# Mutations in a nanobody designed against a bacterial tetratricopeptide TPR_2 repeat protein

Target, tetratricopeptide TPR_2 repeat protein: MKGYRGVFSKMGENLLERYVEDLLKELQEKPNDVDLMMKLGVAYVRLKKIEEARNIYKKLKELDPHKAKELLDMIYEL

Starting nanobody, numbered sequentially along the chain: QLQLVESGGGLVQAGGSLRLSCTASGRSLYTGWFRQGPGKEREFVARILNVLGGTYYADSVKGRFTISRDNAKNTLYLQMNSLKSEDTAVYYCAASNSLKIAPPEVYDSWGKGTRVTVSS

Backbone model:
Amino acid sequence: MKGYRGVFSKMGENLLERYVEDLLKELQEKPNDVDLMMKLGVAYVRLKKIEEARNIYKKLKELDPHKAKELLDMIYEL
Amino acid sequence: QLQLVESGGGLVQAGGSLRLSCTASGRSLYTGWFRQGPGKEREFVARILNVLGGTYYADSVKGRFTISRDNAKNTLYLQMNSLKSEDTAVYYCAASNSLKIAPPEVYDSWGKGTRVTVSS
């Protein structure tokens, strides 16, 4: 099953980008929601958007240091 | 579409500073600045993620320009320091809901622009 891997990668990336856009809309309504920030951070790591994930970490650190540590560990495992 | 209104343009000496403002009538995920110099295409300057404050700058302005935002006032700023004659342009505020940064095509709301002239 060799020829379709690129197609799944693009579809998955597009869906994840829309997921990020939806999470950002939710965060605008709940700007200190730790669970939303963590979901965003994880999604940014999966998209390889590391600078964006680090920005989340900095804000999350002030609100929930335990979740922030979890996100930081994910960033460095890339 | 959002209504976007720029202000703060004017004449300034090279090496000087100027701050632009843009007020918006509604919400978007991203706002940013573009500029168009005489005889040139509109080019990306800077962008901010409105809710989180993550910024991105064109190489030509890094270290000299700072984008920022006051979310309570729904107002975007561009602090321009160390101005050069090549910064002379009409500066446009723009808004987008796309993760893509630089293509003007992904910005669906635009202001009318504010003129900045940098004299030597």
């Amino acid at each position: 099953m060799k020829g379709y891997r690129g197609v799944f990668s693009k579809m998955g990336e597009n869906l994840l980008e829309r997921y990020v856009e939806d999470l950002l809309k939710e965060l605008q309504e709940k700007p200190n929601d730790v669970d939303l920030m963590m979901k965003l951070g994880v999604a940014y790591v999966r998209l390889k958007k590391i600078e964006e994930a680090r920005n989340i970490y900095k804000k999350l650190k002030e609100l929930d240091p335990h979740k922030a540590k979890e996100l930081l560990d994910m960033i460095y495992e890339l | 579409q959002l209504q976007l209104v720029e202000s703060g343009g004017g004449l300034v000496q090279a090496g000087g500073s100027l701050r632009l403002s843009c007020t918006a009538s509604g919400r978007s995920l991203y706002t940013g600045w573009f500029r168009q110099g005489p005889g040139k295409e509109r080019e990306f300057v800077a962008r901010i993620l409105n809710v989180l404050g993550g910024t991105y700058y064109a190489d030509s302005v890094k270290g000299r320009f700072t984008i920022s935002r006051d979310n309570a006032k729904n107002t975007l700023y561009l602090q321009m320091n160390s101005l050069k004659s090549e910064d002379t342009a009409v500066y446009y505020c723009a808004a987008s809901n796309s993760l893509k940064i630089a293509p003007p095509e992904v910005y669906d709301s635009w202001g009318k622009g504010t003129r900045v002239t940098v004299s030597s």

All structures and binding outcomes described here were predicted by computation, and none was measured.

(1) Under the L49F mutation, interaction with the target was predicted to be strongly disfavoured relative to the starting design. Binder L49 had packed against L24 on a target helix, whereas the mutant could not be placed with confidence. The aromatic ring may have been too bulky for this site.

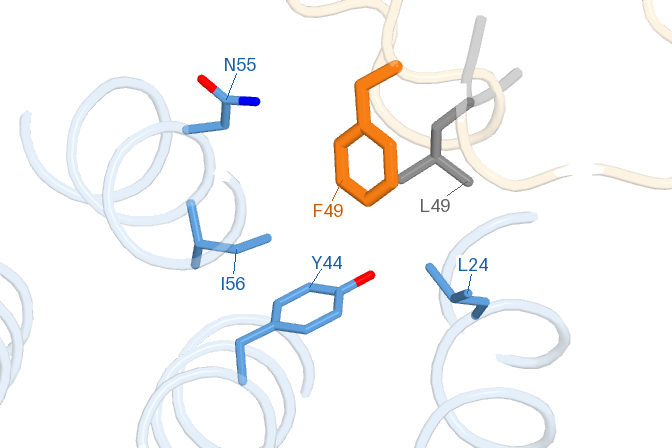
Binder mutation L49F, with the old side chain in gray, the new one in orange, and target L24, Y44, N55 and I56 in blue. Dashes in these pictures mark polar contacts in a single prediction; the description keeps to bonds found in a majority of the models.

(2) When L29K/V51L/L99N was applied to the starting design, predicted binding fell sharply. Binder L29 had lain against target E21, L24, K25 and Q28, V51 against L27 and Q28, and L99 against E17, V20 and E21. No reliable complex emerged. Replacing two leucines with polar residues plausibly weakened packing along this helix, although the mutations were not separated.

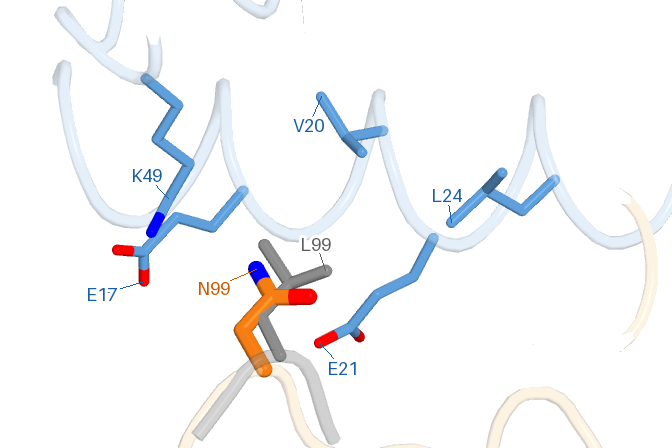
L99N overlaid on the earlier pose, near target E17, V20, E21, L24 and K49.

(3) The S28D/S98D/L99F mutant was expected to bind far less tightly than the starting design, and its position on the target was uncertain. Binder S28 and S98 had only grazed target Q28 and E21, respectively. An aspartate near E21 could have been repelled, or the ring at binder position 99 could have fitted poorly where leucine had packed.

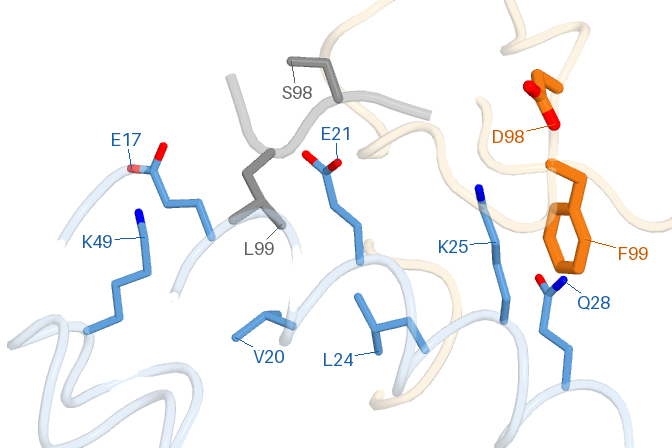
L99F and S98D overlaid on the earlier pose, with target residues including E17, V20 and E21.

(4) With L29H, the modelled interaction was disfavoured, and no dependable pose remained. This single mutation suggested that binder L29 mattered in its own right. Leucine can pack against target L24 and the aliphatic portions of E21, K25 and Q28, a surface probably less suited to a polar imidazole ring.

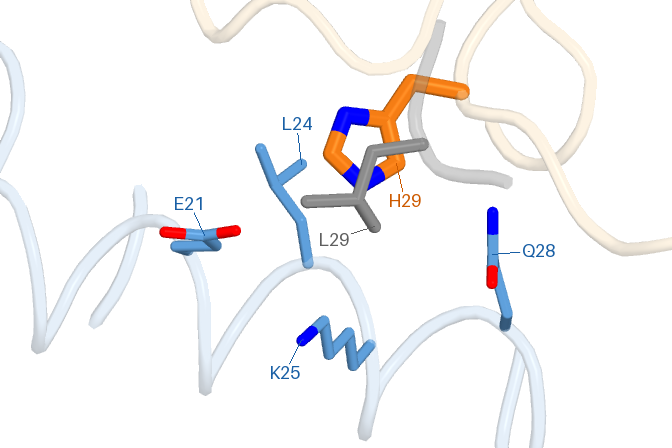
L29H beside target E21, L24, K25 and Q28.

(5) When N97R was introduced, predicted binding went down. Binder N97 had made only marginal contact with target E21. Arginine might in principle pair with that glutamate, but the mutant had no well-defined placement, and the contacts did not explain the loss.

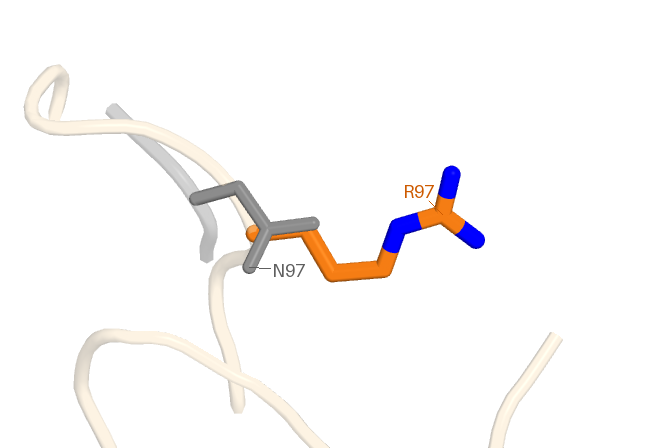
N97R, with no target residue close enough to be drawn.

(6) Taken alone, G53Q was expected to leave the nanobody binding about as tightly as before. Binder G53 had brushed target N55, and the glutamine found no consistent partner, suggesting a peripheral position. The mutation was not retained.

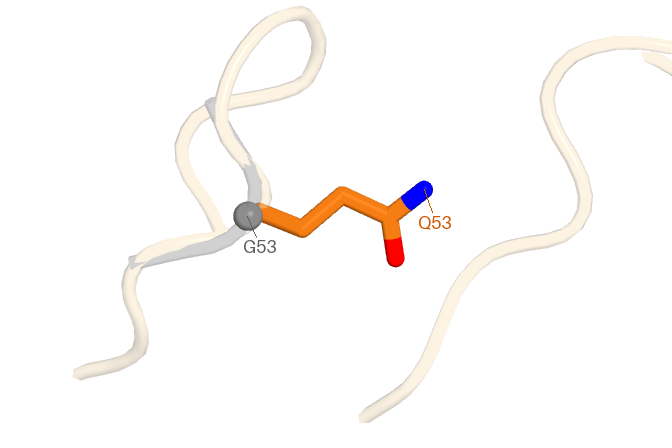
G53Q, with no target residue near enough to be shown.

(7) In the S28N/L52F/L99Y mutant, interaction was predicted to be strongly disfavoured. Binder L52 had packed against target L27, I56 and K59 and made backbone hydrogen bonds to N55 and K59. Both it and L99 became aromatic, while the marginal S28 also changed. Without a trustworthy pose, the loss could not be assigned to any one mutation.

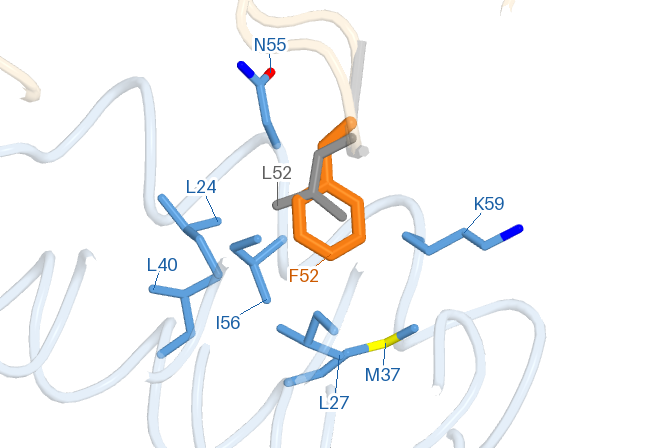
L52F among target L24, L27, M37, L40, N55, I56 and K59.

(8) Applying R27K/N50D/L52V lowered computed binding greatly and left the complex unresolved. Binder R27 had formed a salt bridge with target E29, and N50 had lightly touched target Q28. Lysine preserved the charge at position 27 with less reach, and valine shortened the packing side chain at 52. Either change, or the new charge at 50, could have contributed.

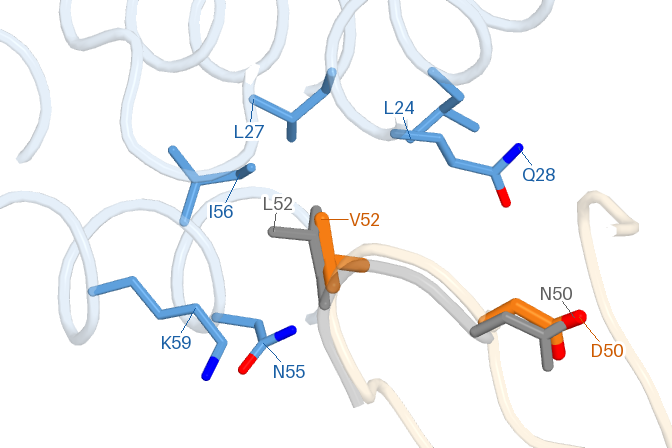
L52V and N50D overlaid on the earlier pose, near target L27, Q28, I56 and K59.

(9) The L29G/Y30A/S98D mutant was predicted to bind much less tightly than the starting design and could not be positioned reliably. Glycine removed the binder side chain that had spanned target E21, L24, K25 and Q28, a likely cost given mutant 4. Losing the Y30 ring near target L24 and adding an acid near target E21 may have compounded it.

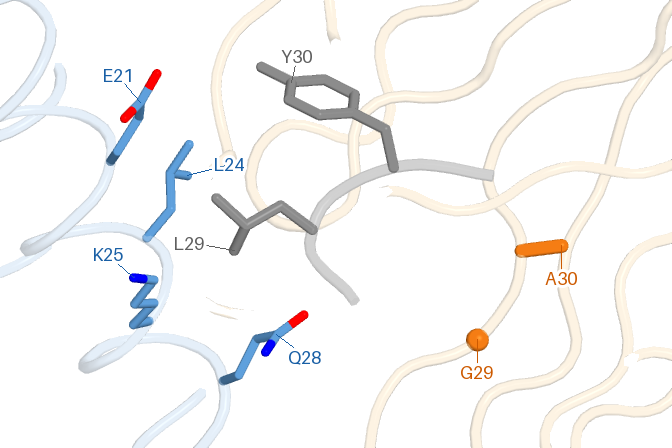
L29G and Y30A overlaid on the earlier pose, beside target E21, L24, K25 and Q28.

(10) Under L49D, interaction with the target was predicted to be strongly favoured. The leucine had packed against target L24, whereas the aspartate only skimmed L24 and Y44. Binder V51 and L52 now packed against L24 instead, L52 lost its contact with target L27, and binder S28 gained a backbone hydrogen bond to target Q28. The benefit therefore seemed indirect, with a smaller, polar residue perhaps letting the neighbouring loop settle onto the helix. This mutant became the best design so far.

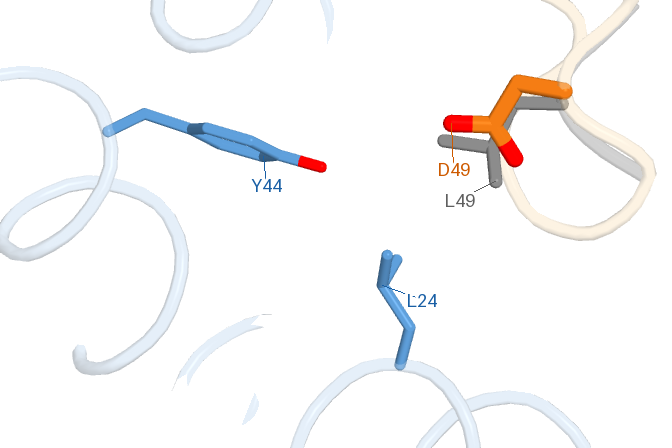
L49D beside target L24 and Y44.

(11) When R27A/L52G/K100F was applied to the L49D design, predicted binding dropped steeply. In that design, binder R27 and K100 had formed salt bridges with target E29 and E17, respectively, and L52 had packed against target L24, I56 and K59. The mutations removed both charges and the leucine side chain, which plausibly explained why no convincing complex was obtained.

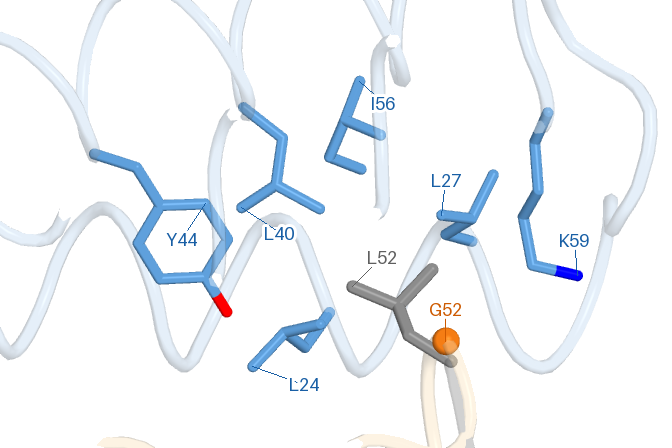
L52G overlaid on the earlier pose, among target L24, L27, L40, Y44, I56 and K59.

(12) The L52Y/G54Y/N97L mutant was expected to bind far less tightly than the best design so far, and its pose was uncertain. Binder G54 had lain close to target N55, and N97 had packed against target K25. Two tyrosines may have crowded the loop, or the hydroxyl at 52 may have suited its largely nonpolar site poorly, but a contribution from N97L could not be excluded.

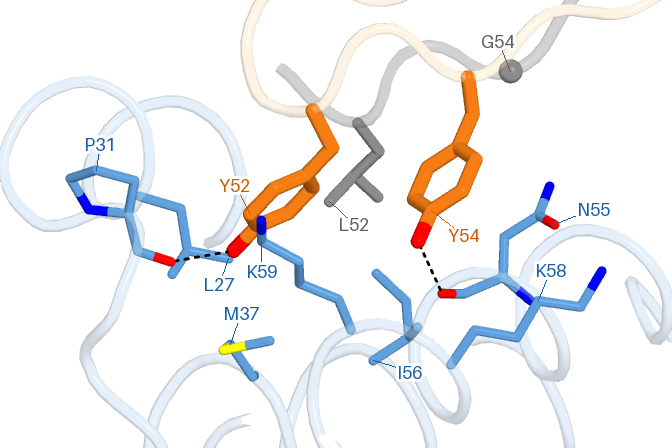
L52Y and G54Y near target L27, P31, M37, N55, I56, K58 and K59.

(13) With R27N/L29M/L52I, the computed interaction was heavily disfavoured, and no clear binding mode remained. Neutral asparagine could not reproduce the salt bridge from binder R27 to target E29. The other mutations conserved hydrophobicity but reshaped two side chains that had packed against target L24, so a poorer fit was also possible.

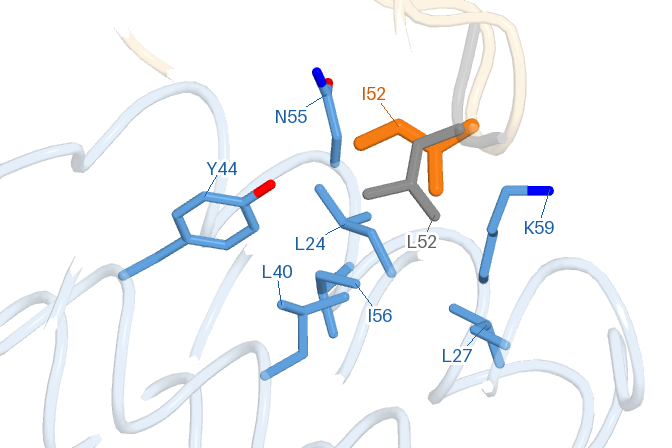
L52I overlaid on the earlier pose, with target residues including L24, I56 and K59.

(14) Introducing R27N/Y30W/G54L sent predicted binding far down. Binder R27 had packed against target Q28 as well as pairing with E29, while Y30 had grazed target L24 and Y44, and G54 had grazed N55. The mutant could not be placed securely, possibly because of the lost charge, the added bulk at two marginal contacts, or both.

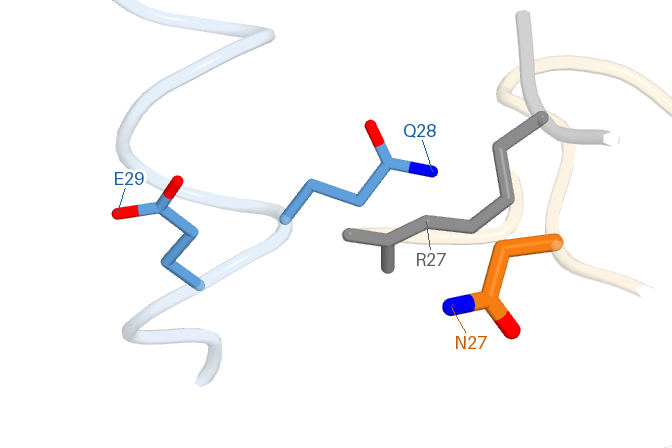
R27N beside target Q28 and E29.

(15) The D49N/L99I/A102G mutant was predicted to bind more tightly than the best design so far, and all three mutations were carried forward. Binder I99 kept the leucine's packing against target E17, V20, E21 and K49 and its backbone hydrogen bond to E21. Binder N49 remained marginal, and position 102 had no persistent contact before or after. Elsewhere, binder L29, Y30 and L52 gained packing against target Q28, L24 and Y44, respectively, while R27 lost its packing against Q28, suggesting a small adjustment across the interface.

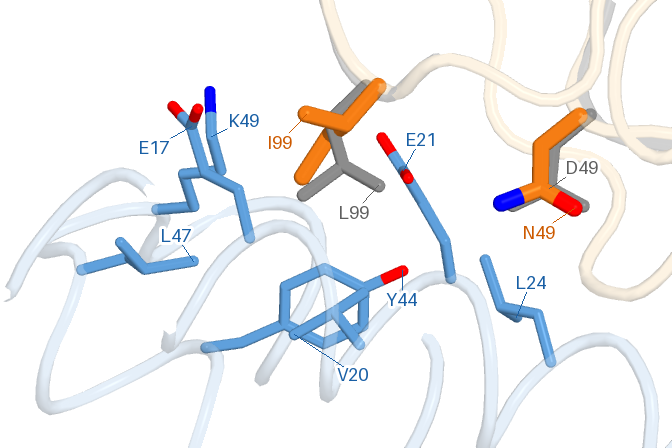
L99I and D49N with target E17, V20, E21, L24, Y44, L47 and K49.

(16) Under Y30F/L52F/I99L, the predicted interaction was essentially unaffected, and the mutant was not retained. Binder F52 kept the contacts with target L24, I56 and K59 and exchanged Y44 for L27 and L40. However, binder F30 only brushed target L24, L99 lost target K49, and V51 lost target L27. Gains and losses may have cancelled.

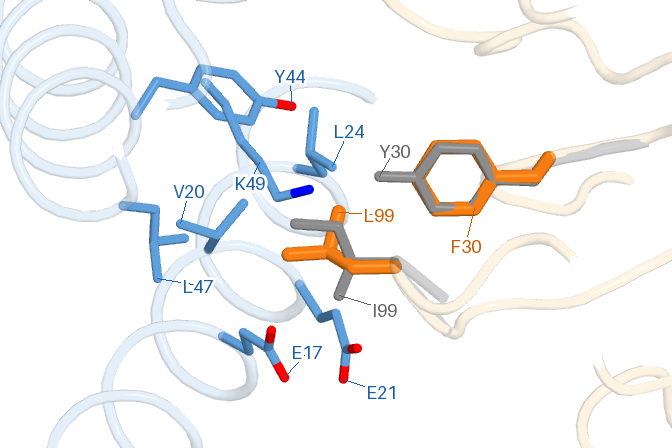
I99L and Y30F with target residues including E17, V20, E21, L24 and K49.

(17) When I99L alone was applied, predicted binding went down. Both isomers contacted the same target residues, but binder L29 lost target Q28, and binder Y56 lost its packing and hydrogen bond with target E52, while R27 regained packing against Q28. The β-branched isoleucine may have seated the nanobody better. The result also implied that Y30F/L52F had together offset this cost in mutant 16.

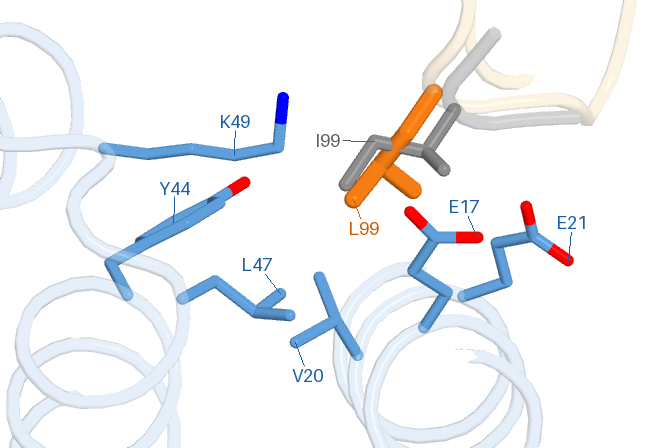
I99L near target E17, V20, E21, Y44, L47 and K49.

(18) The Y30F/N49D/L52F mutant was expected to bind more tightly than the best design so far and replaced it. Binder F52 gave up target Y44 but added L27, M37 and L40 to the contacts with L24, I56 and K59, apparently filling a hydrophobic pocket between helices more completely. Binder F30 still packed against target L24, and D49 remained marginal. The pocket offered a plausible explanation, although L52F was not tested alone and had accompanied a large predicted loss in mutant 7.

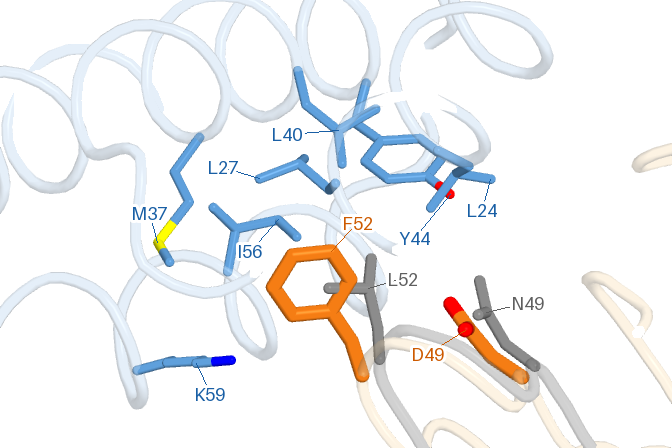
L52F and N49D among target L24, L27, M37, L40, Y44, I56 and K59.

(19) With L29H/S98Q/I99L, interaction was predicted to be strongly disfavoured. Binder H29 retained target L24 but lost E21, K25 and Q28. The salt bridge from binder R27 to target E29 also disappeared, as did the packing of V51 against L24 and Q28. New packing by binder Q98, L99 and F52 against target E21, Y44 and N55, respectively, did not compensate. The loss agreed with the separate results for L29H and I99L.

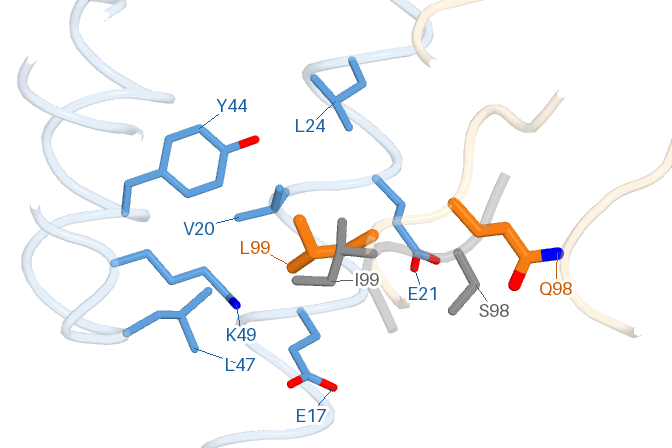
I99L and S98Q with target residues including E17, V20, E21, Y44 and K49.

Mutant 18 was the best design overall. It differed from the starting nanobody by Y30F/L49D/L52F/L99I/A102G, had a confidently modelled interface, and was predicted to bind far more tightly.

Final design: QLQLVESGGGLVQAGGSLRLSCTASGRSLFTGWFRQGPGKEREFVARIDNVFGGTYYADSVKGRFTISRDNAKNTLYLQMNSLKSEDTAVYYCAASNSIKIGPPEVYDSWGKGTRVTVSS

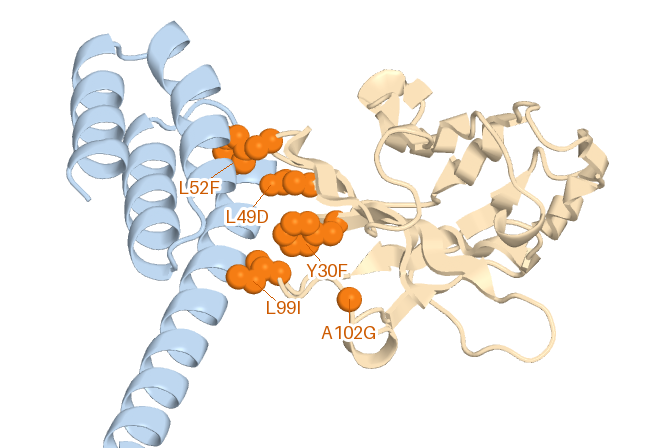
The final complex, with the target in pale blue, the binder in pale orange, and side chains that differ from the start as orange spheres.

Overall, the predictions favoured a binder that laid hydrophobic side chains along the target helix running through E17 to E29, with binder L29, F30, V51 and F52 converging on target L24. Leucine was preferred to histidine at binder position 29, and isoleucine to leucine at 99, against target E17, V20, E21 and K49. Phenylalanine at 52, in combination with F30, suited the pocket lined by target L27, M37, L40 and I56. Position 49 was best left small and polar, as aspartate or asparagine. Basic residues flanked the packing, with binder R27 and K100 pairing with target E29 and E17, although neither was mutated alone.

The predictions argued most directly against leucine or phenylalanine at binder position 49, histidine at 29 and arginine at 97. On the weaker evidence of combined mutations, they also disfavoured removing the flanking charges, shortening the side chain at 29 or 52, placing aromatic or polar residues at 99, adding bulk at 54, and bringing an acid close to target E21.